Interviewer: This site mixes greasy side chains with charged, polar loops. How can a small helical binder cover the first without stranding the second? The target is a DUF3221 domain-containing protein from Bacillus, possibly just one domain of it.

Target sequence: MRKIGILVLAFFAFISGCNDKEENKIKTPKMQNLVGFILFKDDKSAVFLEGKHAPEKEDFELSQDRLIRKYKNHVVILGLSQIENKEDLVAGKKMKVWFNTLKESDPPKATIKKFNWL

Starting minibinder, 71 residues: NNSEEKLKELEKDYKELKEQFENIMEIYKQIVEEAGEMSKKNLKLLIYLLRRKIMIFMEYLVEYLEKVAQQ

A model of the two together, with the target as the first chain:
Amino acid sequence: MRKIGILVLAFFAFISGCNDKEENKIKTPKMQNLVGFILFKDDKSAVFLEGKHAPEKEDFELSQDRLIRKYKNHVVILGLSQIENKEDLVAGKKMKVWFNTLKESDPPKATIKKFNWL
Amino acid sequence: NNSEEKLKELEKDYKELKEQFENIMEIYKQIVEEAGEMSKKNLKLLIYLLRRKIMIFMEYLVEYLEKVAQQ
């Protein structure tokens, strides 16, 4: 859809107009993050859907292979071995997760260090 | 009341977009400023995350602009 390209350009112009000066020395944290939703979990791992939209009711009935085909790059496998409160993880609730490294398998895998609800 | 709630929603959506854009810019700056000092594996990771976060940001941006166009 050609209109999406025009909308993206308009947004970049809007952002540029709002901030004329940026800090010269912004120190980026080493830990990276993803925002999304857990679909399934077990003791060691969770299937995570990155994005704004909560999973559909039908998505909780799909296999991992079908989720990967449906959502492609949005699917991430989370390792849970480094968090103590993994029992507090709730499927279908929006959250942010943090990690230092990510394995570029298909789907990608990240062992998370912490999470927060959004 | 409906108008006030829609405005609050748009303000929240805008803040989320801004935070996403700032995170994208932080990763981009890290790549540009530190690429010569990074391992190839770490550089690949950051480029992958940058592309992933841009894709998610564009989805949010399209939705936001459609909401604004409905006003």
């Amino acid at each position: 859809m050609r209109k999406i390209g025009i909308l993206v350009l308009a947004f970049f112009a809007f952002i540029s107009g709002c901030n004329d000066k940026e800090e010269n020395k912004i120190k980026t944290p080493k830990m990276q993050n993803l925002v999304g939703f857990i679909l399934f979990k077990d003791d060691k791992s969770a299937v995570f859907l990155e994005g704004k939209h909560a999973p559909e009711k039908e998505d909780f009935e799909l296999s991992q292979d079908r989720l990967i085909r449906k959502y492609k790059n949005h699917v991430v496998i989370l390792g849970l071995s480094q968090i103590e409160n993994k029992e507090d993880l709730v499927a279908g609730k929006k959250m942010k997760v943090w990690f230092n490294t990510l394995k570029e398998s298909d789907p990608p895998k990240a062992t998370i260090k912490k999470f927060n609800w959004l | 009341n409906n108008s006030e709630e829609k405005l609050k929603e748009l303000e929240k959506d805008y803040k989320e977009l801004k935070e996403q854009f700032e995170n994208i810019m932080e990763i981009y700056k890290q790549i540009v400023e530190e690429a010569g000092e990074m391992s190839k594996k770490n550089l690949k990771l950051l480029i992958y995350l940058l592309r992933r976060k841009i894709m998610i940001f564009m989805e949010y941006l399209v939705e936001y602009l459609e909401k604004v166009a409905q006003q």

Designer: It needs both matching shapes and polar partners. All structures and effects here are computed, and none is confirmed by experiment.

Interviewer: What does E26A do? Glu26, in the binder's first helix, only grazes target Thr28.

Designer: The mutant ranks worse and has no reliable binding pose. So marginal a contact doesn't explain that. Glu26 stays.

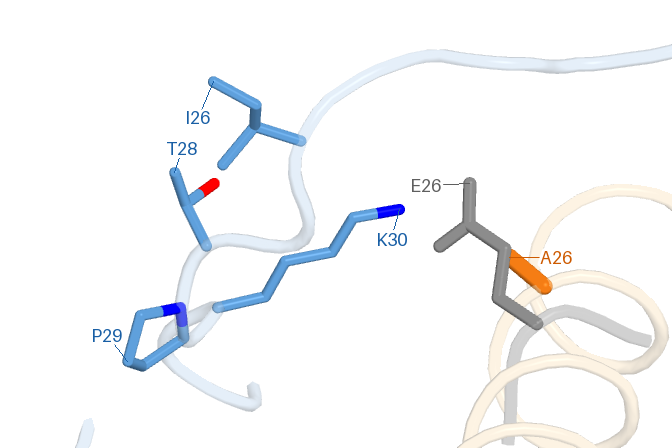
E26A near target Ile26, Thr28, Pro29 and Lys30, with the old side chain gray, the new one orange and the target blue. Dashes in these pictures mark polar contacts in a single prediction; the text counts only contacts that most of the models share.

Interviewer: And K44R? Lys44, in the second helix, just brushes target Glu104.

Designer: It is predicted to strengthen binding and becomes the current lead. Arg44 forms a salt bridge with Glu104, probably helped by its longer reach and broad charged tip.

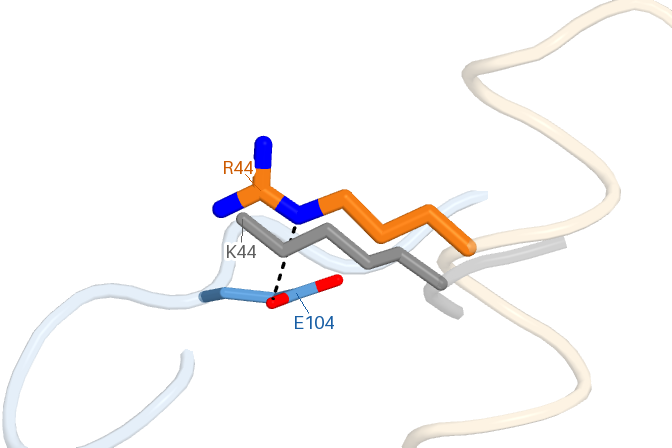
K44R beside target Glu104.

Interviewer: Tyr60, on that helix, lies against target Gly51, Lys52 and His53 and hydrogen-bonds to the Lys52 backbone. What about Y60F?

Designer: It is far inferior by the score, with no dependable pose. Phenylalanine keeps the ring but lacks the hydroxyl, so a purely greasy group may suit this polar loop poorly.

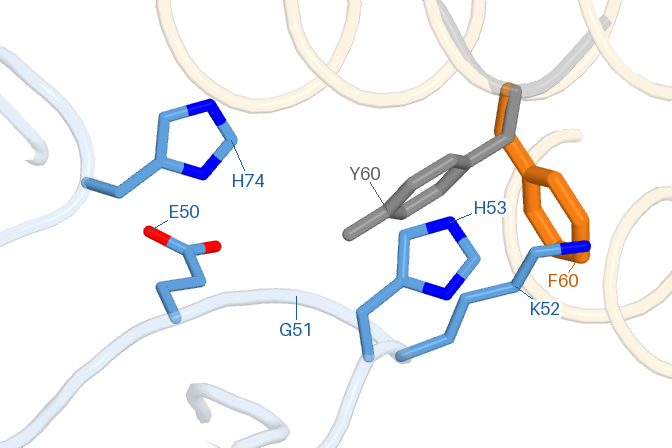
Y60F laid onto the earlier pose, near target Gly51, Lys52 and His53.

Interviewer: L46V shortens a second-helix leucine resting on target Gln32.

Designer: That mutant is predicted to bind much worse. Valine hardly reaches Gln32, and the binder shifts. Lost reach is a plausible cause, as is valine's lower helix preference.

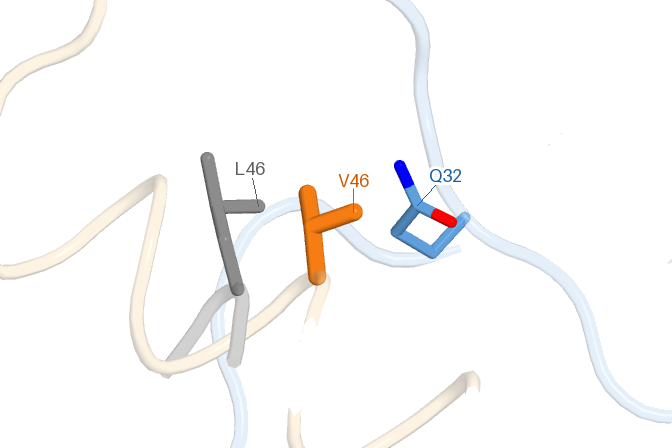
L46V beside target Gln32.

Interviewer: What if Y60D replaces the tyrosine lying along the target's Gly51 to His53 loop?

Designer: It ranks better and joins Arg44 in the current lead. Asp60 sits against target Lys52 without the backbone hydrogen bond, so that bond is dispensable. A small acid may suit the lysine's neighborhood, though no salt bridge appears.

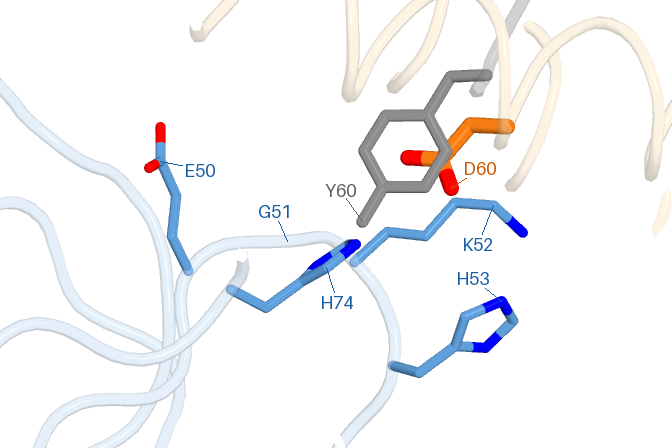
Y60D near target Gly51, Lys52 and His53.

Interviewer: Binder Arg52, in the second helix, has a salt bridge with target Glu50 and a hydrogen bond to the Asn73 backbone. How does R52Y fare?

Designer: It is superior by the score and is carried forward. Tyr52 also bonds to that backbone and nestles against target Leu34, Asn73 and Leu102, so added nonpolar contact probably outweighs the lost charge pair.

The binder also repositions. Its Ile27, Leu45 and Tyr48 gain contacts with target Gln32, Thr101 and Lys103, respectively. Its Leu46 leaves Gln32, and its Glu16 and Lys53 lose salt bridges to target Lys94 and Glu50.

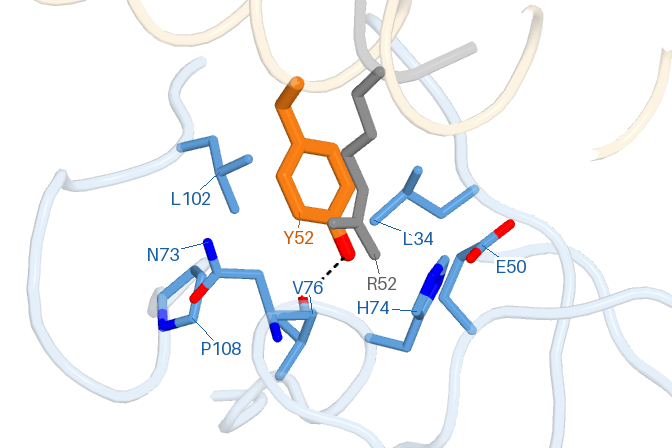
R52Y among target Leu34, Glu50, Asn73 and Leu102.

Interviewer: Binder Asp60 now barely meets target Lys52. What happens with D60Y?

Designer: The reversal is predicted to weaken binding greatly. Tyr60 contacts Lys52 and hydrogen-bonds to target Glu50, but the pose moves and binder Glu63 loses its packing against target His53. The ring may fit this arrangement badly despite its new bond. Asp60 stays.

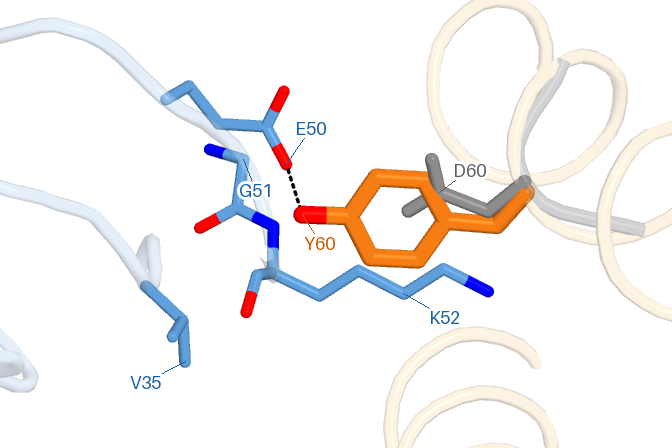
D60Y near target Glu50 and Lys52, with the old binder laid onto the new pose.

Interviewer: L49I changes only the branching of a second-helix leucine touching target Gln32, Phe99 and Leu102.

Designer: It ranks worse. The binder shifts, and isoleucine keeps Gln32 and Phe99 but loses Leu102. Leucine's more distant branch apparently spans this patch better.

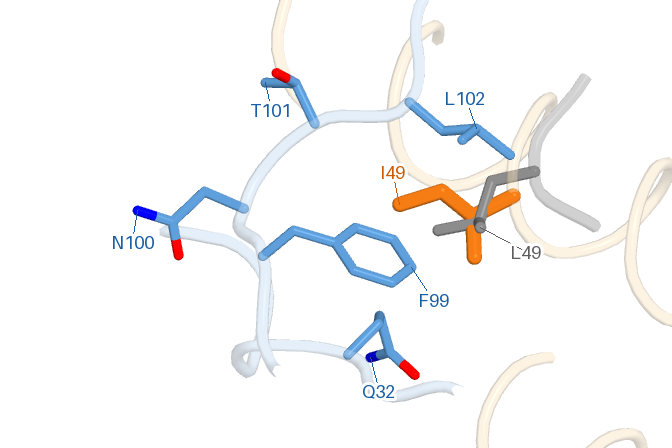
L49I near target Gln32, Phe99 and Leu102.

Interviewer: Ile56, further along that helix, leans on target Glu50. What does I56K bring?

Designer: A mutant predicted to bind far worse. Lysine does form a salt bridge with Glu50 and touches target Leu34, but the pose changes. The bridge may not repay partly burying a charge and losing isoleucine's shape.

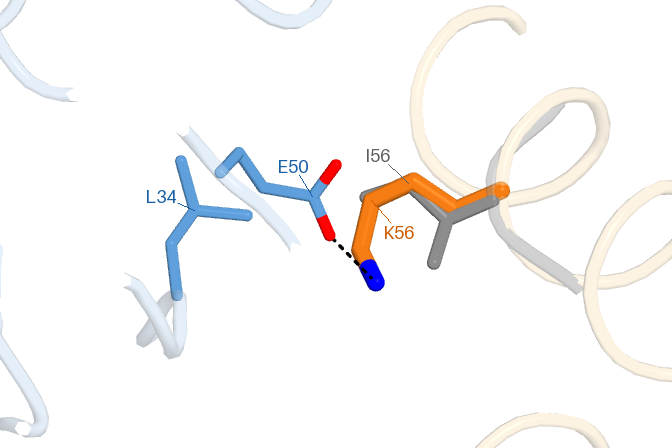
I56K near target Leu34 and Glu50, with the old binder laid onto the new pose.

Interviewer: Binder Tyr48 covers target Leu102, Lys103 and Glu104 from the second helix. And Y48K?

Designer: It is much inferior by the score. Of those partners, lysine keeps only Glu104, without a salt bridge, suggesting that the ring's broad surface matters. The binder shifts and gains other contacts, including a salt bridge from its Glu19 to target Lys52. However, its Asp13 loses a bridge to that lysine, and its Glu59 and Glu63 lose hydrogen bonds to target His74 and His53.

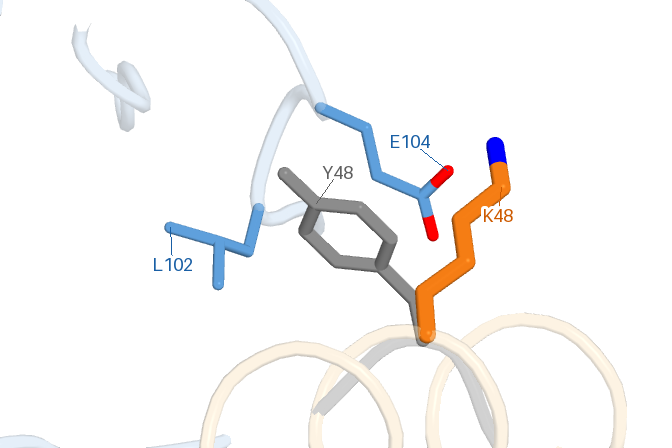
Y48K near target Leu102 and Glu104, with the old binder laid onto the new pose.

Interviewer: I56V trims the isoleucine against target Glu50 while staying nonpolar.

Designer: This ranks far worse. Valine touches Glu50 and target His74, but the binder moves, bringing its Asp60 close to the like-charged Glu50. Together with the lysine mutant, this suggests that isoleucine's particular size and shape help seat the helix.

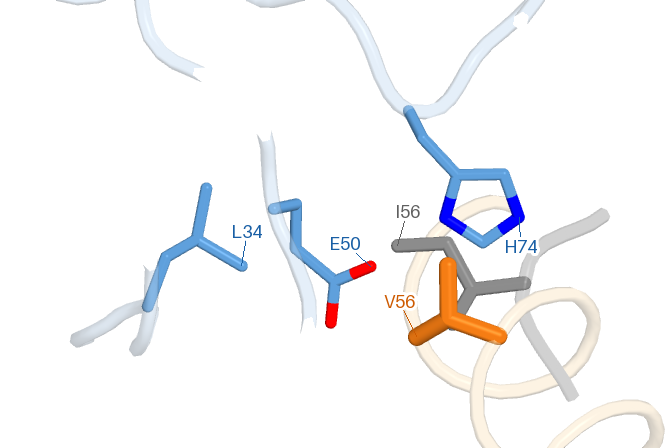
I56V near target Leu34, Glu50 and His74.

Interviewer: D13L removes a first-helix acid that forms a salt bridge with target Lys52.

Designer: The mutant ranks about the same, so Asp13 stays. Leucine rests against Lys52, and binder Lys67 no longer sits near that like charge. These changes may offset the lost bridge.

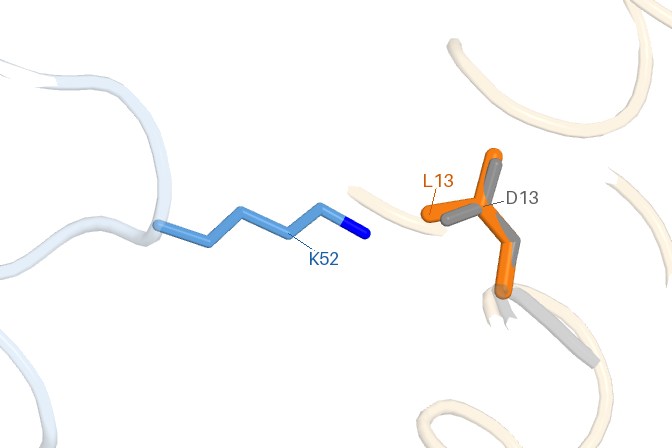
D13L beside target Lys52, with the old binder laid onto the new pose.

Interviewer: Glu63, late in the second helix, lies against target His53 and hydrogen-bonds to it. What about E63K?

Designer: The replacement is predicted to weaken binding sharply. Lys63 finds no lasting partner, and the pose shifts. Losing the hydrogen bond and adding positive charge near target Lys52 probably both hurt.

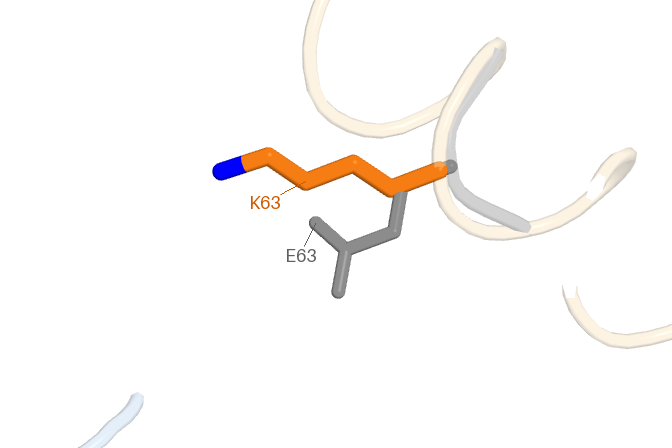
E63K with the old binder laid onto the new pose and no target residue close enough to draw.

Interviewer: N42Q lengthens a second-helix residue that has no consistent target contact.

Designer: It is predicted to bind better and becomes the current lead. Gln42 has no steady partner either, but the binder shifts and its Met55 now meets target His74. Glutamine favors helices more than asparagine does, which could help, though its contacts offer no direct explanation.

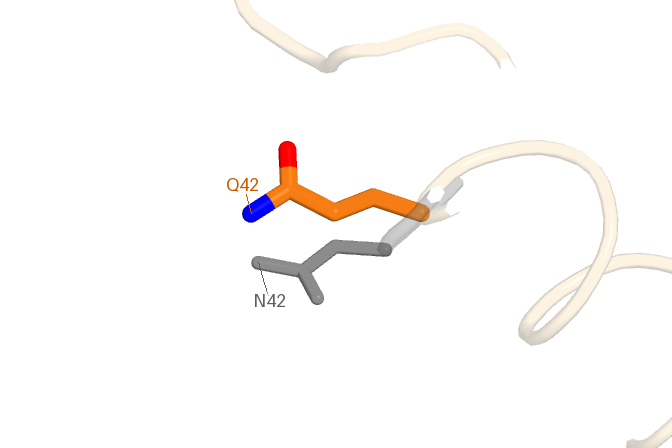
N42Q, with no target residue close enough to draw.

Interviewer: Y48F takes the hydroxyl off the binder ring covering target Leu102, Lys103 and Glu104.

Designer: It is about level by the score, and Tyr48 stays. Phenylalanine keeps those contacts and adds target Pro108. Given the lysine result, the ring seems to matter much more than its hydroxyl.

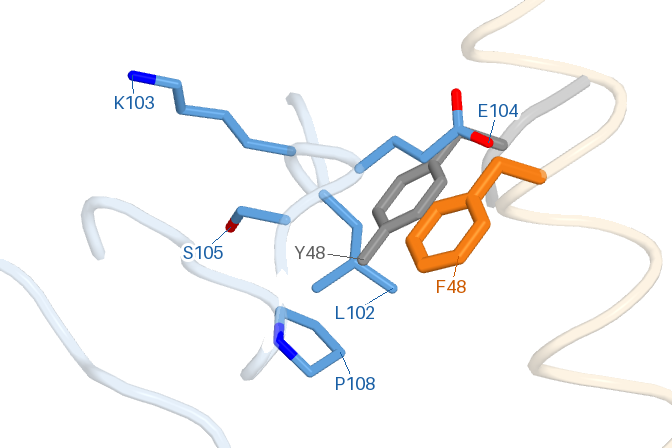
Y48F near target Leu102, Lys103, Glu104 and Pro108.

Interviewer: Leu17, in the first helix, sits against target Phe11. What does L17E do?

Designer: It ranks much worse, and no trustworthy pose emerges. A charged group probably cannot replace leucine against that greasy ring.

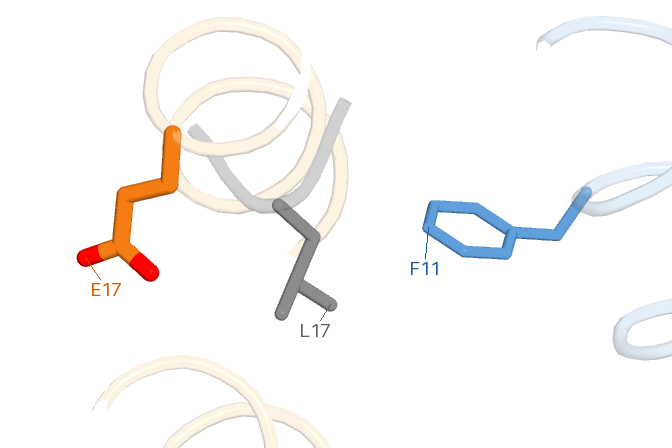
L17E laid onto the earlier pose, beside target Phe11.

Interviewer: Which design comes out best overall?

Designer: The one carrying N42Q/K44R/R52Y/Y60D. It ranks far better than the start, and its modelled interface is confident.

Final sequence: NNSEEKLKELEKDYKELKEQFENIMEIYKQIVEEAGEMSKKQLRLLIYLLRYKIMIFMEDLVEYLEKVAQQ

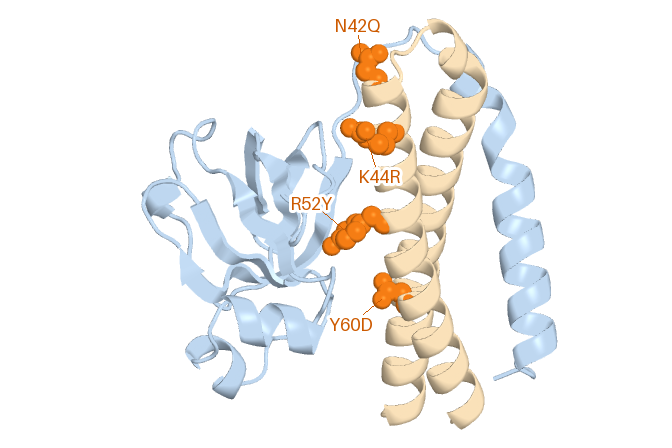
The final complex, with the target pale blue, the binder pale orange and side chains that differ from the start as orange spheres.

Interviewer: So what does this target want from a binder?

Designer: The predictions favor nonpolar cover for the target's helical Val8, Phe11 and Ile15, supplied by binder Tyr14, Leu17, Phe21, Phe57 and Leu65. Of these, only Leu17 is probed directly.

On the binder's second helix, they favor an aromatic ring at 48, leucine at 49 and tyrosine at 52 around target Leu102, plus isoleucine at 56 against target Glu50. The target's histidines take polar partners, with binder Glu59 bonding to His74 and Glu63 to His53 while also pairing with target Lys52. Binder Gln42, Arg44, Leu46 and Asp60 are preferred too, although none holds a steady contact in the final model.

The predictions disfavor charge at binder position 17, lysine at 48, 56 or 63, a ring at 60 and alanine at 26. They also penalize seemingly mild swaps at 46, 49 and 56. Here, fit appears to count for more than an extra salt bridge or hydrogen bond.